Engineer: The target is a hypervirulence associated TUDOR domain-containing protein from Bdellovibrionales, or possibly one domain of it.

Target sequence: MKPFKVHDKVQWQWLGRAIVGTVEEVYLESVTRIIKGKSITRHGSPEKPAYLVKSEAGNEALKLHTELQPHKKSKSPFKIFSDE

Starting minibinder, 74 residues: GISRRQQRLVRQIYNLLRRLQRRARGRSRALQEMIEDMINQVHDFEVEVDDVPNVTDQELQQYLQRILRRARAL

Modelled complex:
Amino acid sequence: MKPFKVHDKVQWQWLGRAIVGTVEEVYLESVTRIIKGKSITRHGSPEKPAYLVKSEAGNEALKLHTELQPHKKSKSPFKIFSDE
Amino acid sequence: GISRRQQRLVRQIYNLLRRLQRRARGRSRALQEMIEDMINQVHDFEVEVDDVPNVTDQELQQYLQRILRRARAL
Repeated sequence: MKPFKVHDKVQWQWLGRAIVGTVEEVYLESVTRIIKGKSITRHGSPEKPAYLVKSEAGNEALKLHTELQPHKKSKSPFKIFSDE
Repeated sequence: GISRRQQRLVRQIYNLLRRLQRRARGRSRALQEMIEDMINQVHDFEVEVDDVPNVTDQELQQYLQRILRRARAL
């Protein structure tokens, strides 16, 4: 398993719809964050990291690695010139 | 957004889950994790609904009712 890195584009599903966002932080252990006034805990580990992600609309969420996929909108505008 | 009925239901579910969380202190880890997962699911509802504008009211209602039923069964 290869963890996502900060700035990676990712997507996740909610009610059958894809939400696109960016990894903001990576946690290899349990993490608790206050998000929209609520204390939210996810139990990350080296085998199944937790991530703070931010959707394109600016909403933050804590997700586990198994809830995320790479976002395959091919090349990010930033990476187009550096990768290719 | 969500409807006023759904807002009240979210509050009802959180109140129940926090009460269950207090009662689960010192009980099995599996029970504590189940309650934590349900709290996270209600939170996901509050966060994700703004990211998916094409979700129907029926889907939103069913999501919340599923959590409420699971919480009441504990």

Where does the binder sit?

Analyst: Across several target strands and their adjoining loops. Its second helix runs past target Ile40, Lys38 and Lys63, while the following loop and third helix gather around target Trp14, Arg17 and Ile19. All structures and outcomes here are computed, and none is confirmed by experiment.

Engineer: Does N40Q hurt binding?

Analyst: No, predicted binding is essentially unchanged. Binder Asn40, in the second helix, hydrogen-bonds to the backbone of target Thr41. The longer glutamine also reaches the backbone of target Ser39, with no net benefit. The starting design remains the parent, the best design so far, on which each candidate is built.

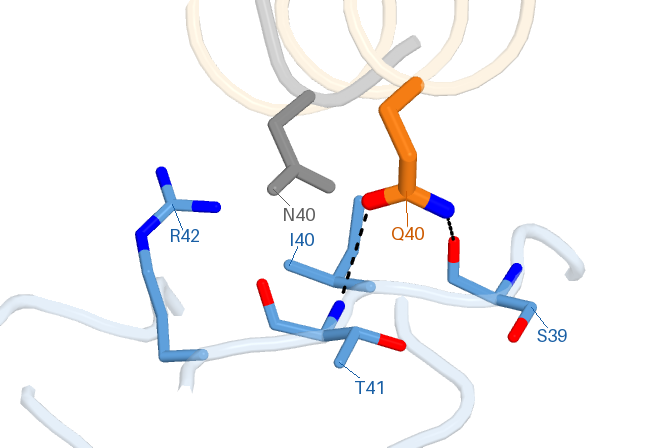
N40Q beside target Ser39 and Thr41, with the old side chain gray, the new one orange and target residues blue. These views use one predicted model apiece and draw its polar contacts as dashes; the text goes by what most predictions agree on, which may be fewer bonds.

Engineer: I'm thinking about V47A. Worth it?

Analyst: Probably not; binding is predicted to fall. Binder Val47, in the second helix, only grazes target Lys36 and Asn59 through Ala61, and alanine makes similarly faint contact. Binder Asp50 loses its salt bridge to target Lys36, so the cost may be indirect.

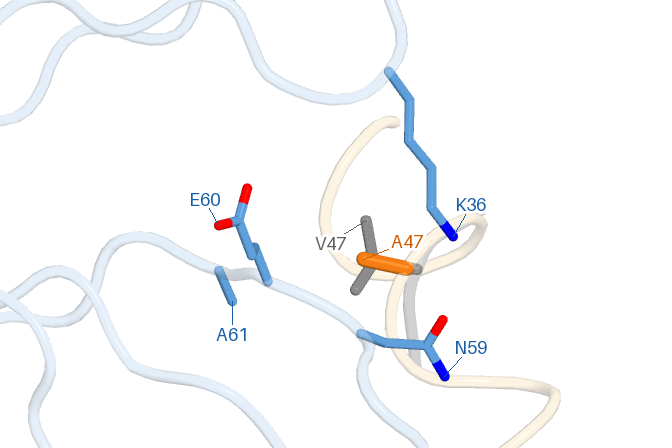
V47A near target Lys36, Asn59, Glu60 and Ala61.

Engineer: Characterise the effect of V52E.

Analyst: Very unfavourable: modelled binding suffers badly. Binder Val52, in the loop, rests against target Trp14, Arg17 and Ile19. Glutamate keeps those neighbours, but binder Asn54 loses its backbone hydrogen bond to target Arg17. A longer, charged side chain probably fits this largely nonpolar spot poorly.

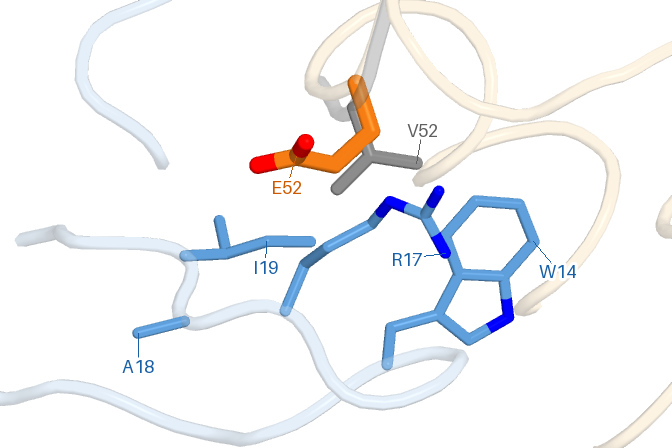
V52E with target Trp14, Arg17 and Ile19.

Engineer: What happens if we go with Y14H?

Analyst: Nothing really; predicted binding is roughly unchanged. From the first helix, histidine leans on target Lys38 as tyrosine does, so either ring seems to serve. The parent keeps tyrosine.

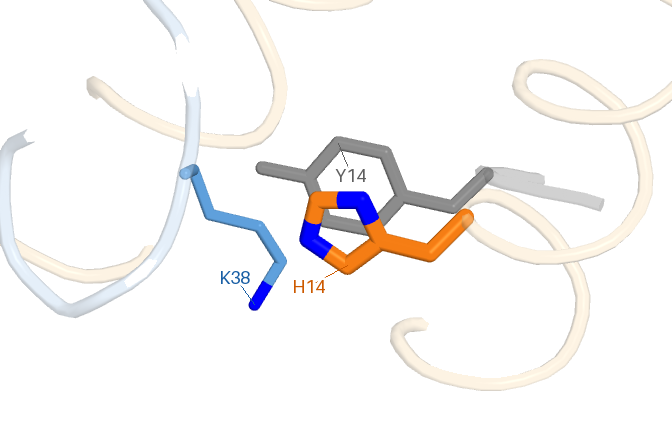
Y14H beside target Lys38.

Engineer: I need a binder at least as good as the parent. Does V52W clear that bar?

Analyst: No, it is predicted to fall far short. Tryptophan retains valine's contacts and adds target Ala18. Touching more residues need not mean fitting better, and the large ring may crowd this spot.

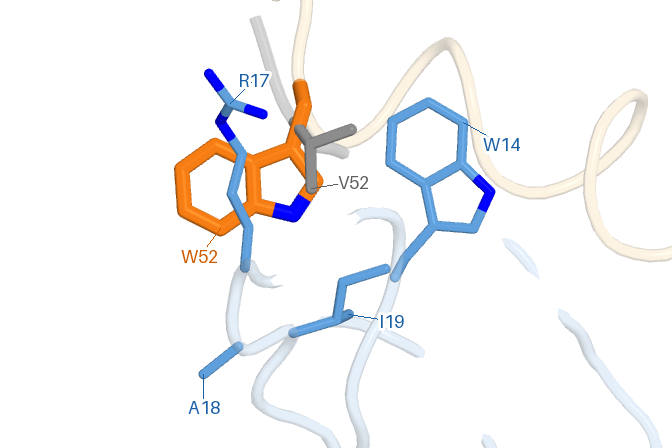
V52W with target Trp14, Arg17, Ala18 and Ile19.

Engineer: Does L60A make this a weaker binder?

Analyst: No, computed binding is about the same. Binder Leu60, in the third helix, lies against target Trp14, and alanine gives that up. Other binder residues, including Phe45, Val49 and Tyr63, may cover the ring well enough. The parent stands.

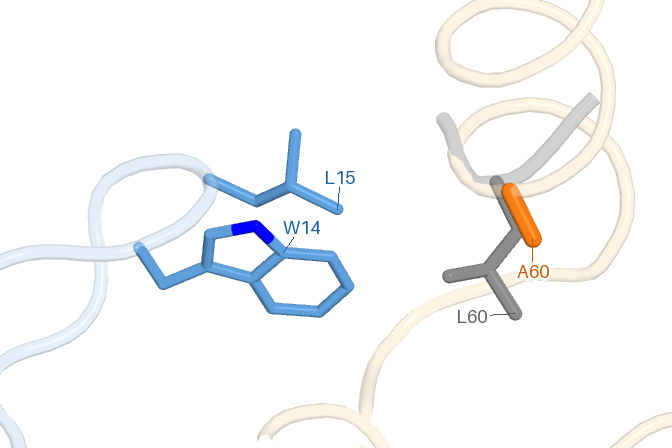
L60A near target Trp14 and Leu15.

Engineer: Do V55D and E59V together hurt binding?

Analyst: Yes, they are predicted to hurt it. In the binder's loop, Val55 nestles against target Leu15 and Arg17, whereas aspartate only skims Arg17. In the third helix, replacing Glu59 removes a salt bridge to that arginine, and binder Asn54 loses its backbone bond to it too. Either substitution could be responsible.

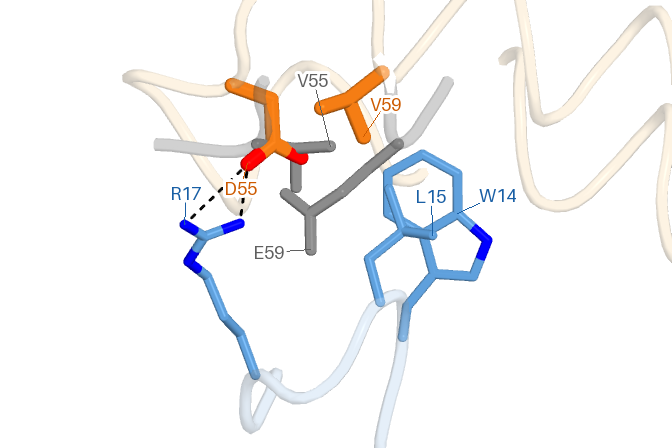
V55D and E59V near target Trp14, Leu15 and Arg17.

Engineer: How about R18A with E59V? Worth it?

Analyst: Not for binding; no change is expected, so neither is kept. Binder Arg18, in the first helix, has only a glancing contact with target Lys38 to lose. The salt bridge to target Arg17 disappears again, which suggests it is dispensable and points to V55D in the previous candidate.

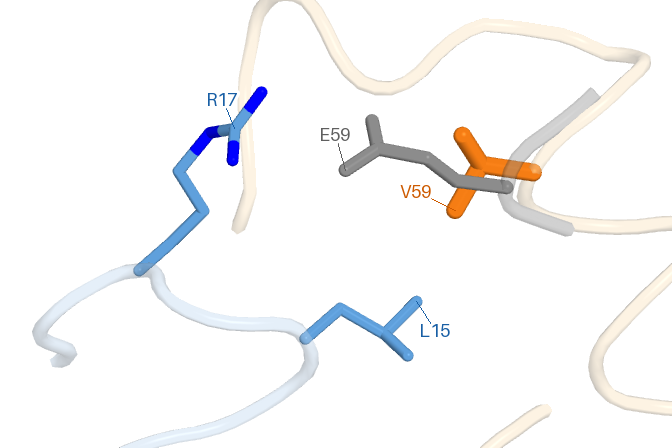
E59V near target Leu15 and Arg17.

Engineer: Characterise the effect of R25A with E48N.

Analyst: Favourable: predicted binding improves, and this candidate becomes the parent. In the second helix, binder Asn48 keeps glutamate's hydrogen bond to target Trp12 and its contacts with Trp14 and Ile19, but gives up a salt bridge to target Lys63. A short, neutral amide may suit that nonpolar patch. Binder loop position 25 has no lasting target contact either way, though the pairing leaves the credit unsettled.

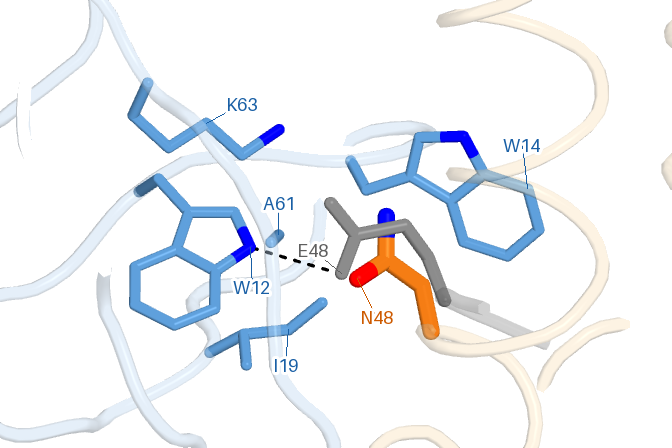
E48N with target Trp12, Trp14, Ile19 and Lys63.

Engineer: What happens to binding with D37E?

Analyst: Very little, by prediction. Binder Asp37, in the second helix, forms a salt bridge with target Arg42 that glutamate fails to hold. That pairing apparently adds little, and the parent stays.

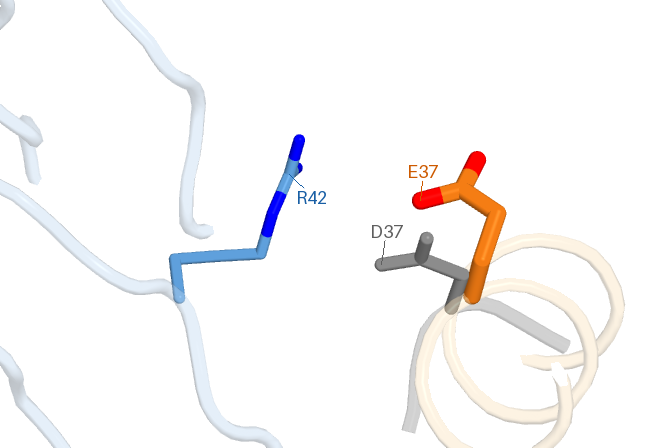
D37E beside target Arg42.

Engineer: Does a candidate with Y14K and V55I at least match the parent?

Analyst: No, its modelled binding falls far short. Binder Lys14 still touches target Lys38, but brings two positive charges together. Binder Ile55 keeps target Arg17 and adds Leu15, while binder Asn54 loses a hydrogen bond to that arginine. Charge repulsion and a disturbed loop are both plausible causes.

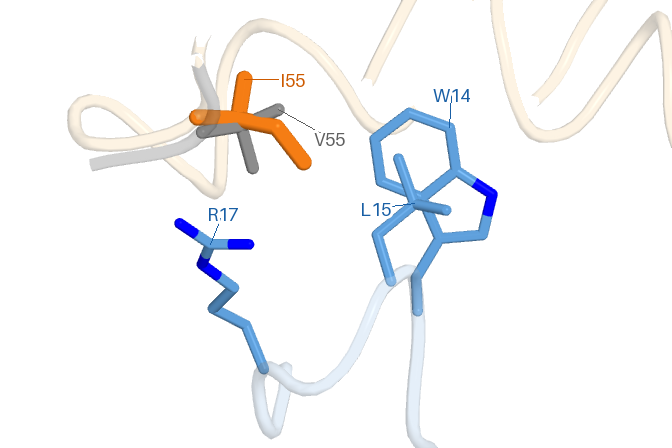
V55I near target Trp14, Leu15 and Arg17.

Engineer: Does N40A weaken binding?

Analyst: Yes, it is predicted to be weaker. In this parent, binder Asn40 lies against target Arg42, as does alanine. Among other shifts, binder Glu46 loses its salt bridge to target Lys38, and binder Asp50 its hydrogen bond to target Asn59. An amide here may help seat the helix.

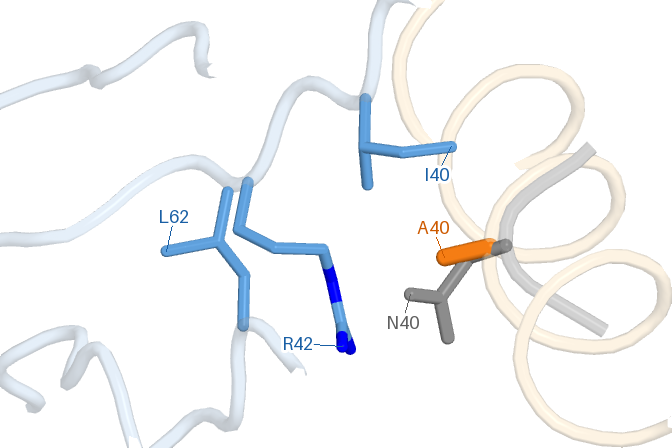
N40A with target Ile40, Arg42 and Leu62.

Engineer: Does V52A hurt binding?

Analyst: No, it is predicted to help, and it joins the parent. Alanine keeps target Trp14 and Arg17 but lets go of Ile19. The backbone of binder Pro53 now hydrogen-bonds to target Arg17, and binder Asp51 bonds to the backbone of target Glu56. A small side chain may let the loop settle, consistent with the poor showing of glutamate and tryptophan.

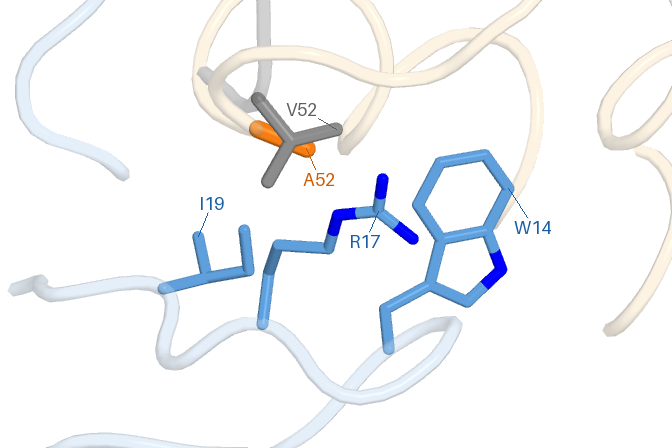
V52A with target Trp14, Arg17 and Ile19.

Engineer: I'm thinking about N40Q on this parent. Worth it?

Analyst: Not for binding; no change is expected. Glutamine adds hydrogen bonds to target Arg42 and the backbone of Leu62, but binder His43 loses its bond to the backbone of target Glu60. Gains and losses may cancel, and asparagine stays.

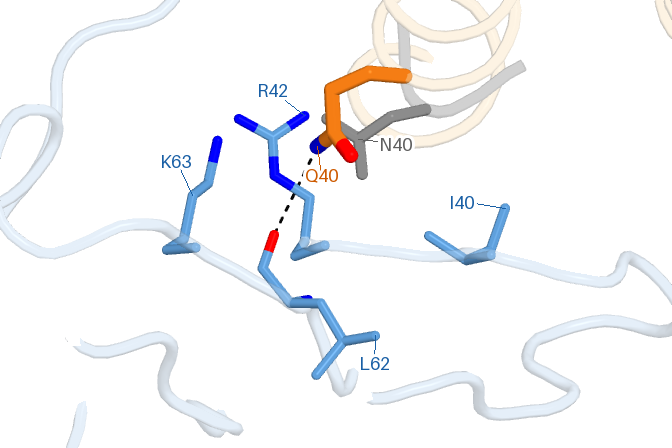
N40Q near target Ile40, Arg42 and Leu62.

Engineer: Characterise the effect of V47A on this parent.

Analyst: Favourable: computed binding improves, so it is carried forward. Here binder Val47 touches target Asn59 and Ala61, with a backbone hydrogen bond to Asn59, while alanine merely brushes them. Those contacts don't explain the gain. Since the same substitution sets back the starting design, its effect evidently depends on the intervening changes.

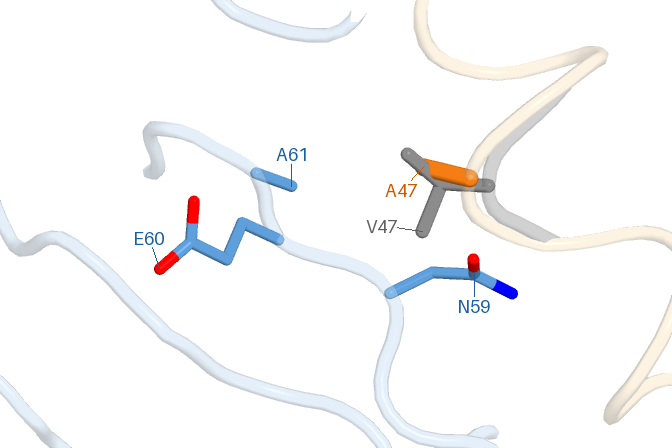
V47A beside target Asn59, Glu60 and Ala61.

Engineer: What happens if we go with D50Q?

Analyst: Predicted binding stays roughly level. Late in the second helix, both side chains hydrogen-bond to target Asn59, so the charge seems unnecessary. The parent keeps aspartate.

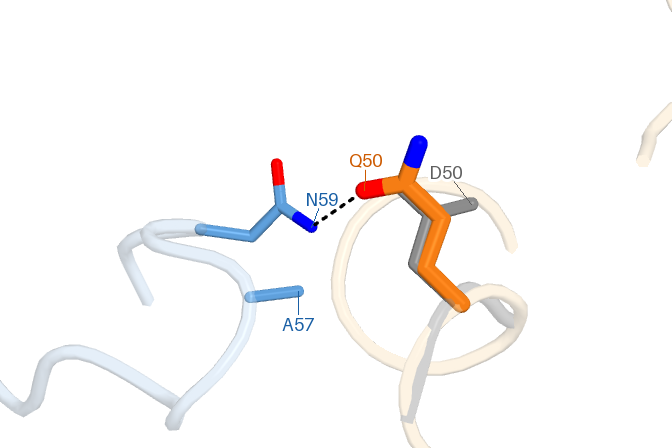
D50Q near target Ala57 and Asn59.

Engineer: I need something no worse than the parent. Does N48Q qualify?

Analyst: No, it is predicted to miss by a wide margin. Glutamine has asparagine's partners, target Trp12, Trp14 and Ile19, but contacts shift elsewhere: binder Tyr14 loses its bond to the backbone of target Ser39, and binder His43 leaves target Ala61. The extra methylene, which glutamate also has, may displace the helix.

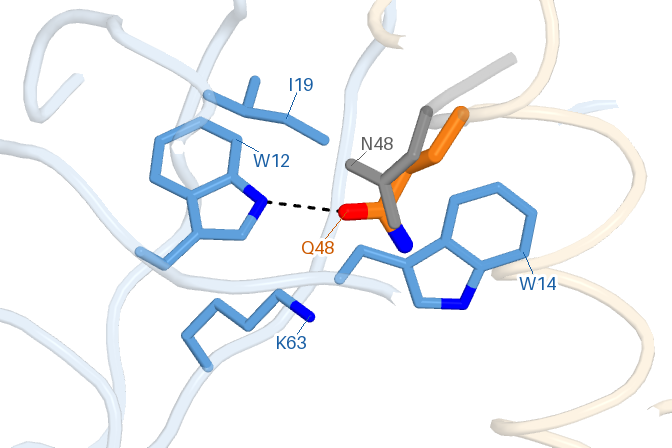
N48Q with target Trp12, Trp14 and Ile19.

Engineer: Do E46D and N54H make this a weaker binder?

Analyst: No, expected binding is unchanged, and neither is adopted. In the second helix, binder Asp46 preserves the salt bridge to target Lys38. In the loop, binder His54 bonds to target Arg17 through its backbone, as asparagine does, which probably explains the tolerance.

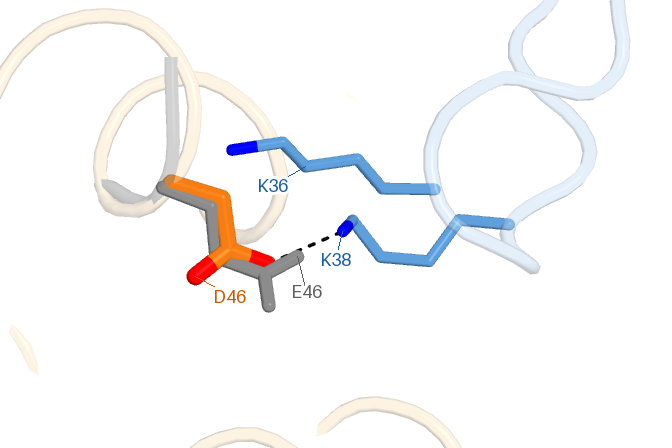
E46D beside target Lys36 and Lys38.

Engineer: Which design is best overall?

Analyst: The one carrying R25A, V47A, E48N and V52A. It is predicted to bind far better than the start, with a confidently modelled interface.

Final sequence: GISRRQQRLVRQIYNLLRRLQRRAAGRSRALQEMIEDMINQVHDFEANVDDAPNVTDQELQQYLQRILRRARAL

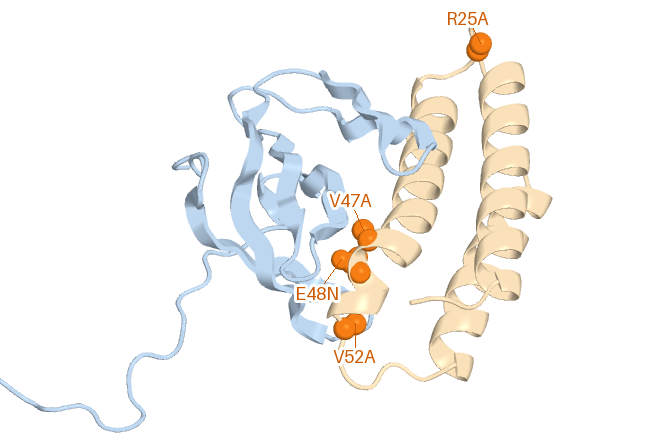
The final complex, with the target pale blue, the binder pale orange and side chains that differ from the start as orange spheres.

Engineer: So what does this target want from a binder?

Analyst: The predictions favor a close fit around target Trp12, Trp14, Arg17 and Ile19: a short amide at binder position 48, alanine at 52 and probably valine at 55. Binder Phe45, Val49 and Tyr63 give target Trp14 nonpolar cover, and binder Asp51 hydrogen-bonds around target Ser55, though no candidate varies these four.

Along the second helix, they favor an amide at position 40, and alanine at 47 only with the other retained substitutions in place. Facing target Lys38, either acid serves at binder position 46, and tyrosine or histidine at 14.

They disfavor glutamate or tryptophan at binder position 52, glutamine at 48 and alanine at 40. Lysine at 14 and aspartate or isoleucine at 55 also look risky, although each appears only alongside another substitution.